How does a small helical protein hold on to a surface where greasy patches lie among charged side chains and exposed backbone? It has to cover the nonpolar parts while giving any polar group it buries a partner to replace water. The target here is a bacterial protein annotated as a twin-arginine translocation pathway signal, and the binder is a 67-residue minibinder that meets it with two helices.

Target sequence: MSSSLITPNHKPCLSRRRFLSGCASLTGIVLASPMLAIAAGENRSLAFRHTHTGERKSVTYWRDGEYQSDSLQILDHLLRDHRTGESIRMDRALLDMLYQLQQATGATGEFEIISAYRSPKTNTMLRNKSGGVAKRSLHMQGRAIDIRLCGCDLKTLRDSAVAIQAGGVGYYPKSNFIHVDTGRFRYWS

Starting binder: DDEDEEEEKKERIAILKRVLPRIFRRIIRMLASGGGDDPSFRERLARLIRMYFRIARRLAEAEEKAQ

Backbone model:
């Protein structure tokens, strides 16, 4: 009676050791394929200063594999059309691209926002003042932002954005900003 | 026109060649700093390593097409 109970327990322990050895191999595979392990433990933070409103925010918008809805709402307000006060849901892929820029450049400073969401009214006004403003700007969809990055020269920021290839990249050195968006990959000066 | 397209290809290759060493140096600095058991540090490092190899692949592809 009692000896049969002992035998089954030992077999599961040996299988658990082989399973752990297999898990170490799968863990090695997961580390070599970092999607699962990294997404589960990653915190993604962004820091901003808005050049027109003076607002300054630092938020963790991704934690433990999930976008943080309260942080996204804070960012939607921060990135609103500063001329009209209107907000839109900002593209989460745009936030992820800014995080990648932060990593690629190694800069520890804030992104300075020159322009983010543009309401239709603001976009029309800017278009009337300049022939270079698109009728259907990705700024109007919450998919674009005009920025610089404290602690990173503008050319390095542009080069990093081009190398990431997450969307469009515009280089405006005279006005001291770059444009980034989540559209098709393209870049201009 | 074809001269504009060739100039863009040369500029893109030059950009990638400038960015790769910068990212490599950041990887080395992070390894030397010893972030240890911090899961956020490990994930930032792994993401940066993945970014390095993705950009390196793009550079190799761009140089192959230029041949």
């Amino acid at each position: 009676m009692s000896s049969s109970l002992i035998t089954p327990n030992h077999k599961p322990c040996l299988s658990r050791r082989r399973f752990l050895s297999g898990c170490a191999s799968l863990t090695g595979i997961v580390l070599a394929s970092p999607m699962l392990a990294i997404a589960a433990g990653e915190n993604r933070s962004l820091a901003f200063r808005h050049t027109h409103t003076g607002e300054r925010k630092s938020v963790t918008y991704w934690r433990d594999g999930e976008y943080q809805s309260d942080s996204l709402q804070i960012l939607d307000h921060l990135l609103r059309d500063h001329r009209t006060g209107e907000s839109i849901r900002m593209d989460r892929a745009l936030l992820d691209m800014l995080y990648q820029l932060q990593q690629a450049t190694g800069a520890t400073g804030e992104f300075e926002i020159i322009s983010a969401y543009r309401s239709p009214k603001t976009n029309t006004m800017l278009r009337n003042k300049s022939g270079g403003v698109a009728k259907r700007s990705l700024h109007m969809q919450g998919r674009a932002i005009d920025i610089r990055l404290c602690g990173c020269d503008l050319k390095t920021l542009r080069d990093s954005a081009v190398a990431i290839q997450a969307g469009g990249v515009g280089y405006y050195p005279k006005s001291n900003f770059i444009h980034v968006d989540t559209g098709r990959f393209r870049y201009w000066s | 026109d074809d001269e504009d397209e060739e100039e863009e290809k040369k500029e893109r290759i030059a950009i990638l060649k400038r960015v790769l060493p910068r990212i490599f140096r950041r990887i080395i600095r992070m390894l030397a700093s010893g972030g240890g058991d911090d899961p956020s540090f490990r994930e930032r490092l792994a993401r940066l390593i993945r970014m390095y190899f993705r950009i390196a692949r793009r550079l190799a592809e761009a140089e192959e097409k230029a041949q």

Every structure and binding effect described here is computed, and none is measured. Each candidate carries one or more swaps in the binder and is compared with the baseline, the best design so far.

## Candidate 1: positions 22, 40 and 43

Would a variant with R22→F, S40→V and E43→S be preferred over the baseline for engaging the target?

Result: No, the baseline is predicted to bind better. In helix 1, R22 hydrogen-bonds to target T156, whereas phenylalanine cannot and lies against target T105 instead. In helix 2, E43 rests on target I38 and E42 and bonds to the E42 backbone, but the shorter serine only grazes them. V40 gives up serine's faint contacts. The lost hydrogen bonds may matter, though no swap can be blamed individually.

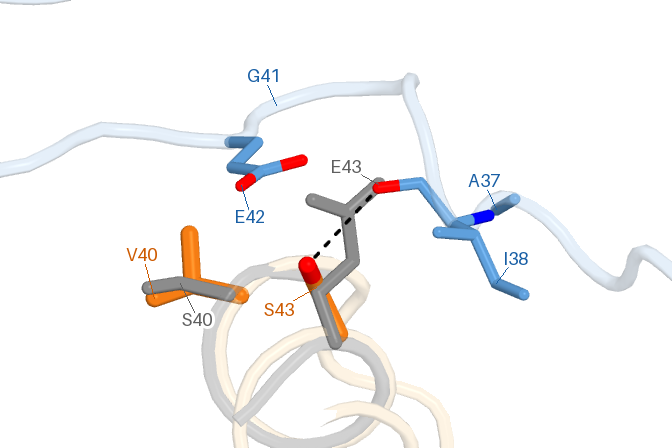
E43→S and S40→V near target I38, G41 and E42, with old side chains gray, new ones orange and target residues blue. Throughout, dashed lines are the polar contacts of just the one model drawn; the description keeps to bonds found in a majority of the models.

## Candidate 2: position 58

What is the call on R58→T: keep, cut or indifferent?

Result: Cut; predicted binding worsens sharply. From helix 2, R58 hydrogen-bonds to the backbone of target A163 and I164 and leans on Q165. Threonine keeps only a hydrogen bond to Q165. The binder repositions, and its M51 leaves target Q100. A short, branched side chain probably covers this spot poorly.

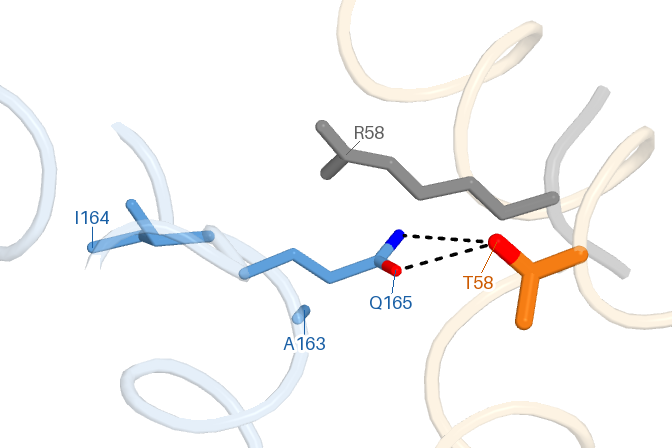
R58→T beside target A163, I164 and Q165.

## Candidate 3: position 18

Does R18→K lose or gain affinity relative to the baseline?

Result: It loses predicted affinity. R18, in helix 1, forms a salt bridge with target D159, close to the positive K155 and R158. Lysine retains the bridge and stays near K155, although the binder moves. The contacts do not readily explain the loss. Perhaps arginine's broad, spread-out charge suits this mixed patch better.

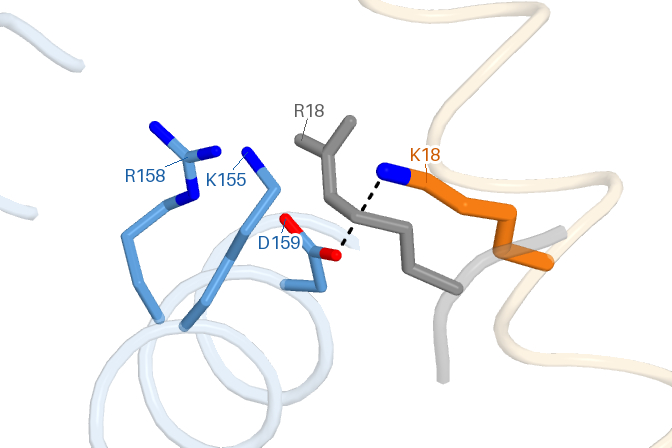
R18→K among target K155, R158 and D159.

## Candidate 4: position 43

Hypothetically, would E43→D make the binder better or worse?

Result: Neither, according to the prediction. Aspartate still touches target E42, negative charge beside negative charge, but loses the backbone hydrogen bond and the contact with I38. As the binder resettles, its R42 meets target L36 and its R26 loses a bond to the target Q103 backbone. Glutamate's extra reach seems dispensable.

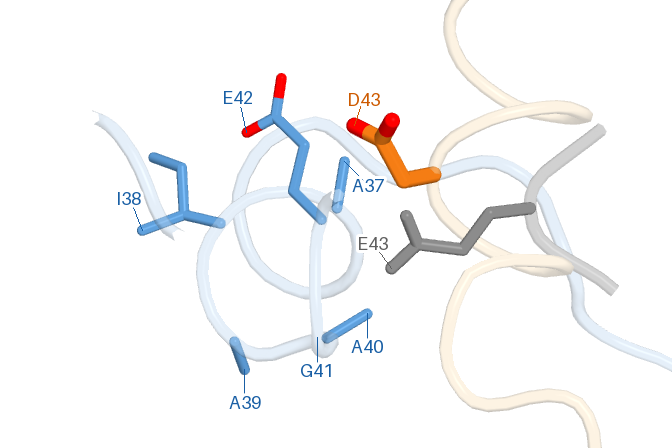
E43→D beside the target stretch from A37 to E42.

## Candidate 5: positions 8, 18 and 55

Do E8→Q, R18→F and I55→L together strengthen, weaken or preserve binding?

Result: They weaken it greatly, by this estimate. Q8 keeps the backbone hydrogen bond to target Y187 and adds side-chain contact, while L55 extends from target A163 to I164. F18, however, trades the salt bridge with target D159 for contact with T156, which binder R22 no longer rests against. Leaving D159 without that partner is a plausible cause, but the swaps are not separated.

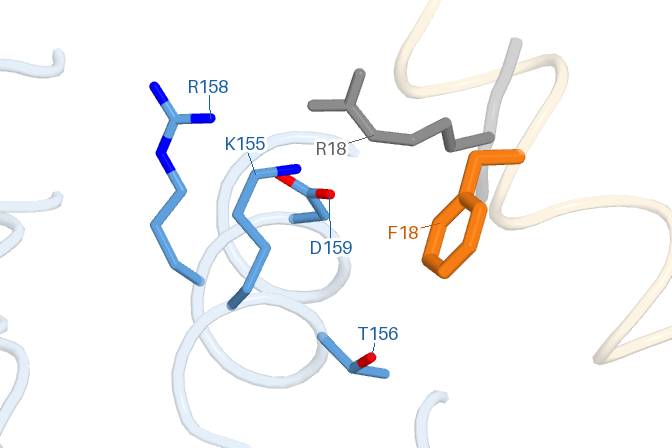
R18→F near target K155, T156, R158 and D159.

## Candidate 6: position 12

True or false: R12→L would outperform the baseline.

Result: True, it is predicted to bind better. R12, in helix 1, lies against target F185 and makes a backbone hydrogen bond to Y187. Leucine preserves that bond and settles against Y187 itself. An uncharged, greasy side chain probably suits this aromatic patch because it costs less to remove from water. R12→L joins the baseline.

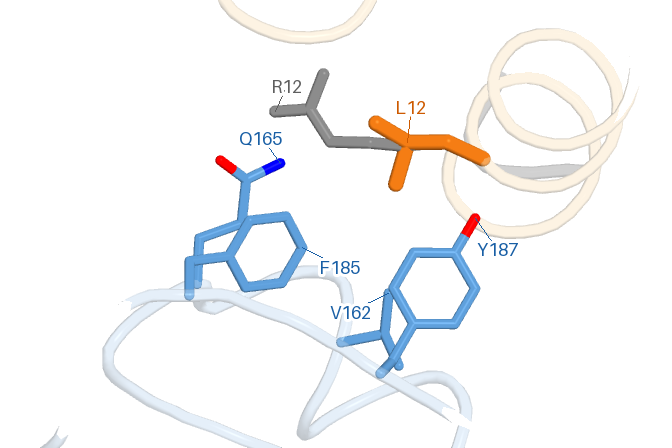
R12→L among target V162, Q165, F185 and Y187.

## Candidate 7: positions 19, 51 and 58

Would a variant with V19→T, M51→T and R58→Y be preferred over the baseline?

Result: No, the baseline is favored by a wide margin in the prediction. The variant cannot be placed reliably on the target, so its contacts are unknown. In the baseline, V19 covers target D159 and A163, M51 covers Q100 and A104, and R58 bonds to the target backbone. The threonines bring hydroxyl groups to positions that were nonpolar, which may hurt, but all three swaps remain suspects.

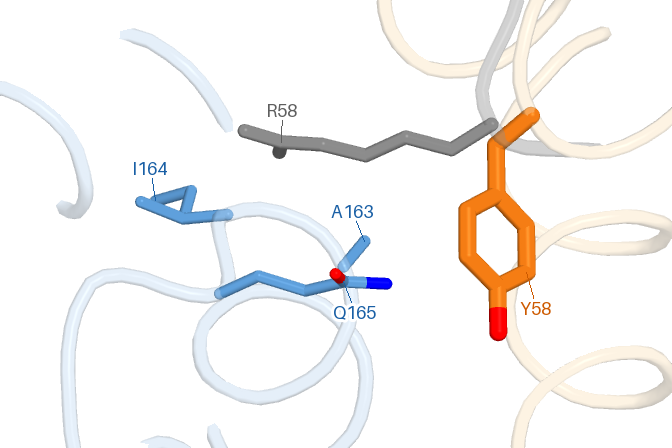
R58→Y near target A163, I164 and Q165, with the variant laid onto the baseline's pose.

## Candidate 8: position 58

Keep, cut or indifferent: what is the call on R58→Y alone?

Result: Cut; modelled binding is far worse. Tyrosine abandons target A163, I164 and Q165 for F185, and the binder moves. Binder E8 and L12 lose their backbone hydrogen bonds to target Y187, and binder L16 leaves A163. New contacts with target F185, W188 and S189 apparently do not compensate. This swap is damaging without the threonines, so their own effect remains unknown.

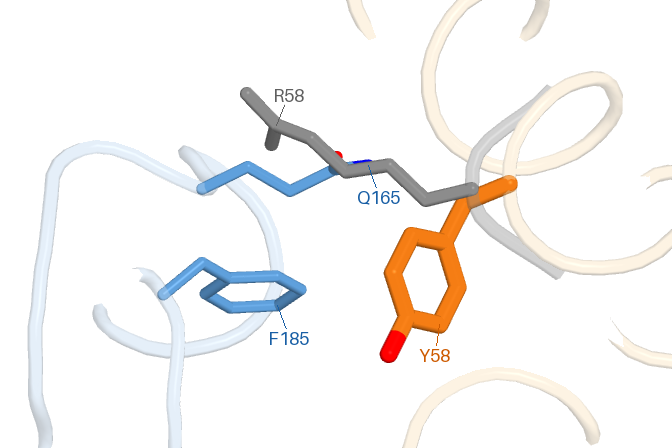
R58→Y near target Q165 and F185.

## Candidate 9: position 8

Is affinity gained or lost with E8→R?

Result: Neither gain nor loss is predicted. Both residues make the backbone hydrogen bond to target Y187. A main-chain bond can survive a reversal of side-chain charge, which likely explains the indifference. The baseline stands.

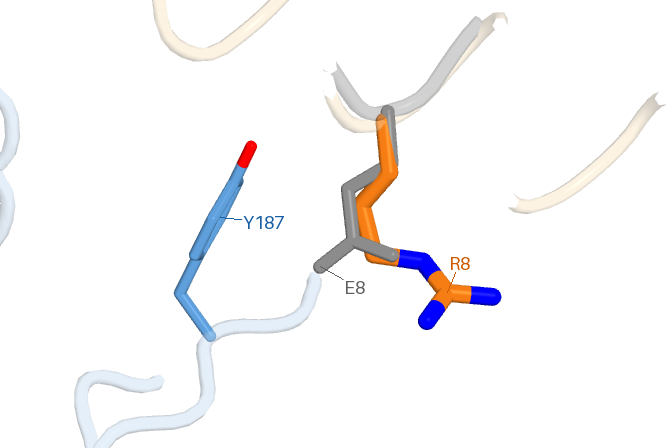
E8→R beside target Y187.

## Candidate 10: position 11

Would E11→Q make the binder worse or better?

Result: Neither, as modelled. In the starting design, E11 of helix 1 pairs with target R158, but in this baseline its contact is with Y187. Glutamine has nearly the same shape and rests there too, so the charge seems to add little in this arrangement.

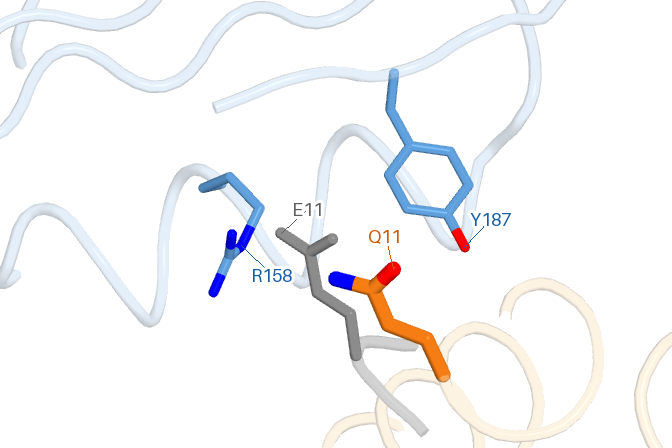
E11→Q near target R158 and Y187.

## Candidate 11: positions 8, 23 and 58

What is the best estimate for E8→Y, I23→L and R58→H: stronger, weaker or preserved binding?

Result: Stronger, by this estimate. Y8 keeps the backbone hydrogen bond to target Y187, adds bonding to that residue's main chain and nestles against it. L23 sits firmly on target A104, which isoleucine only brushes. H58 stays against target Q165 but gives up arginine's backbone hydrogen bonds, so a good design can evidently do without them. The binder also shifts, bringing its L12 onto target F185.

Fuller coverage of the aromatic patch and A104 may explain the gain, though no single swap can claim it. All three enter the baseline.

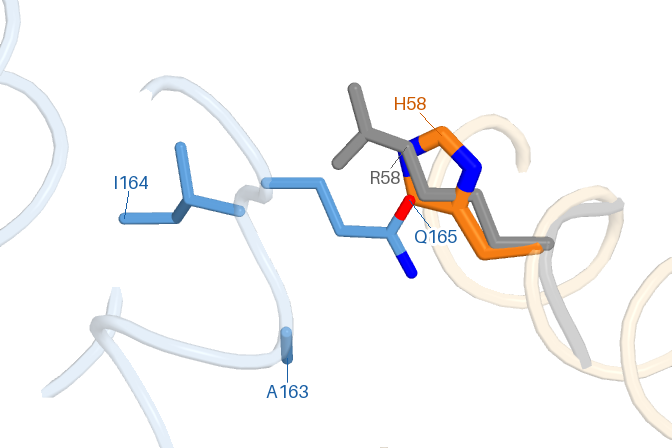
R58→H beside target A163, I164 and Q165.

## Candidate 12: position 43

True or false: E43→Q would bind better than the baseline.

Result: False, the two are predicted to tie. Glutamine removes the like-charge pairing with target E42 and hydrogen-bonds to its backbone as the binder adjusts. That looks helpful, yet brings no clear benefit, perhaps because water already screens the repulsion.

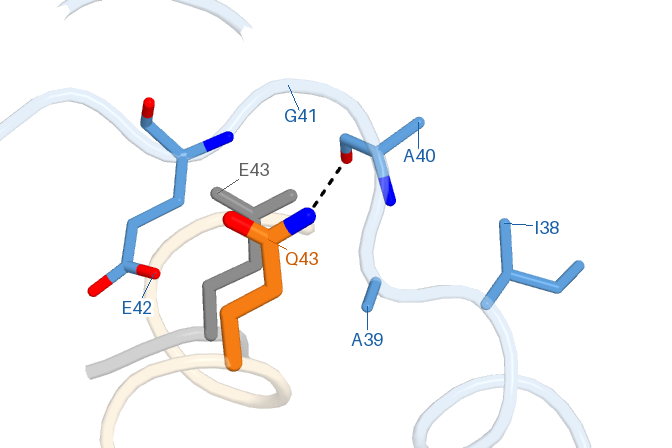
E43→Q beside the target stretch from I38 to E42.

## Candidate 13: positions 29, 47 and 61

Would R29→D, R47→E and E61→R together be preferred over the baseline?

Result: No; neither design is predicted to bind better. Positions 29 and 61 make no lasting target contact before or after. R47, in helix 2, bridges to target E42, lies near the positive target R44 and touches Y99. E47 loses the bridge, keeps Y99 and hydrogen-bonds to target Q100. With the binder repositioned, its E43 pairs with target R44, so one ion pair may be standing in for another.

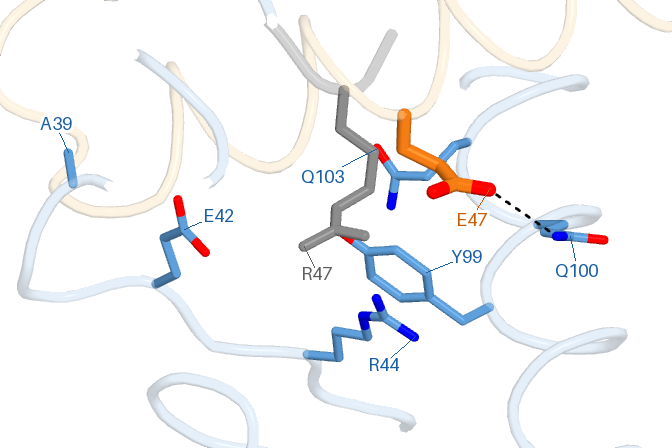
R47→E among target E42, R44, Y99 and Q100.

## Candidate 14: position 47

Is R47→K one to keep, one to cut, or a matter of indifference?

Result: Indifferent; computed binding is flat. Lysine preserves the salt bridge to target E42 and remains near target R44, but rests on E42 in place of Y99. The binder shifts, and its R22 finds the backbone of target A104. Arginine appears replaceable here, in contrast to position 18.

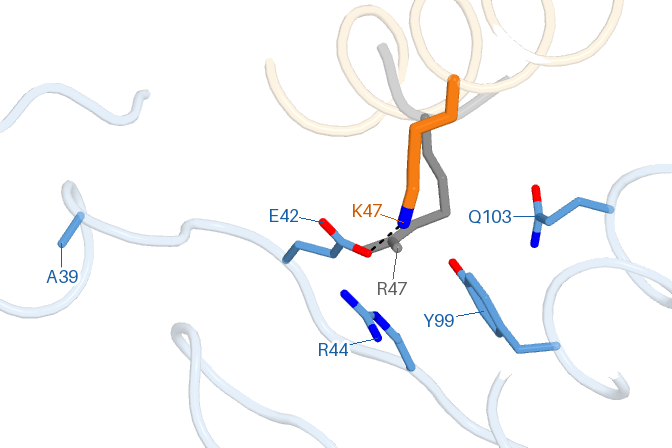
R47→K near target E42, R44 and Y99.

## Candidate 15: positions 8, 11 and 51

Does a variant with Y8→E, E11→D and M51→L lose or gain affinity?

Result: It is expected to lose affinity. E8 scarcely reaches target Y187, against which tyrosine both rests and hydrogen-bonds. D11 bonds to Y187 but loses the salt bridge that E11 makes with target R158 in this baseline. L51 retains target A104 but not Q100. The binder moves and picks up contacts through its I15 and R22, apparently too little to offset these losses, whose individual costs are unknown.

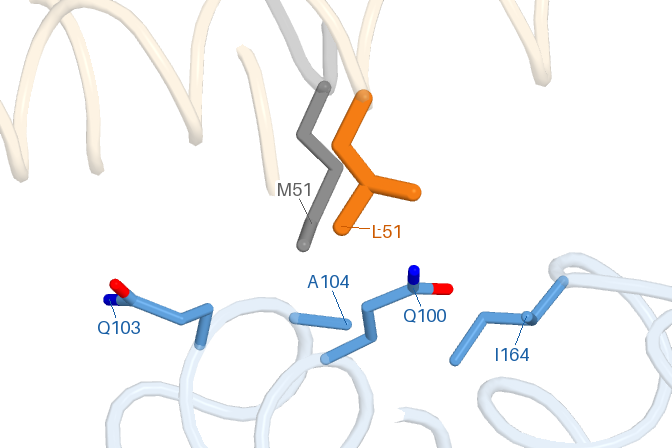
M51→L near target Q100, Q103, A104 and I164.

## What the target wants

The best design overall is candidate 11, which carries E8→Y, R12→L, I23→L and R58→H. It is predicted to bind better than the starting design, with a confidently modelled interface.

Final binder: DDEDEEEYKKELIAILKRVLPRLFRRIIRMLASGGGDDPSFRERLARLIRMYFRIARHLAEAEEKAQ

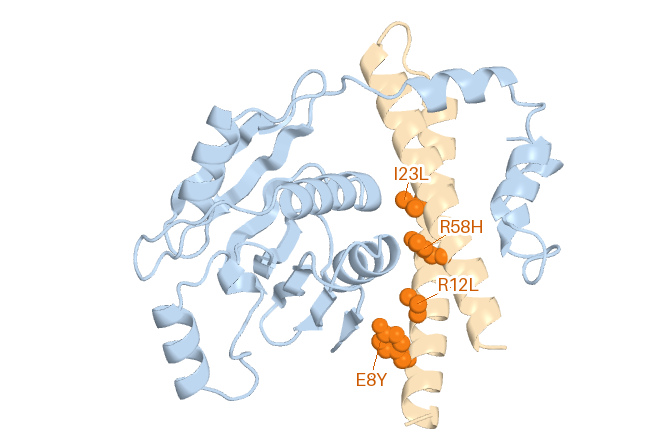
The whole final complex, with the target pale blue, the binder pale orange and side chains that differ from the start as orange spheres.

The predictions favor covering target F185 and Y187 with uncharged side chains while preserving the backbone hydrogen bonds to Y187. Leucine at binder position 12 has the most direct support, and tyrosine at 8 succeeds as part of a group. Nonpolar binder residues I15, L16, V19, L23, M51 and I55 cover the target surface around A104, V162 and A163, although none is tested alone. Binder F53 and A56, also untested, rest on target C23 and F19.

Among polar positions, the predictions favor arginine at binder 18, facing target D159, and arginine or, in the final combination, histidine at 58, against target Q165. There is more latitude at binder 11, which accepts glutamine, at 43, which accepts aspartate or glutamine, and at 47, which accepts lysine.

The predictions argue against lysine at 18 and, most strongly, against threonine or tyrosine at 58. Phenylalanine at 18 or 22 and threonine at 19 or 51 also call for caution, though they appear only within losing combinations.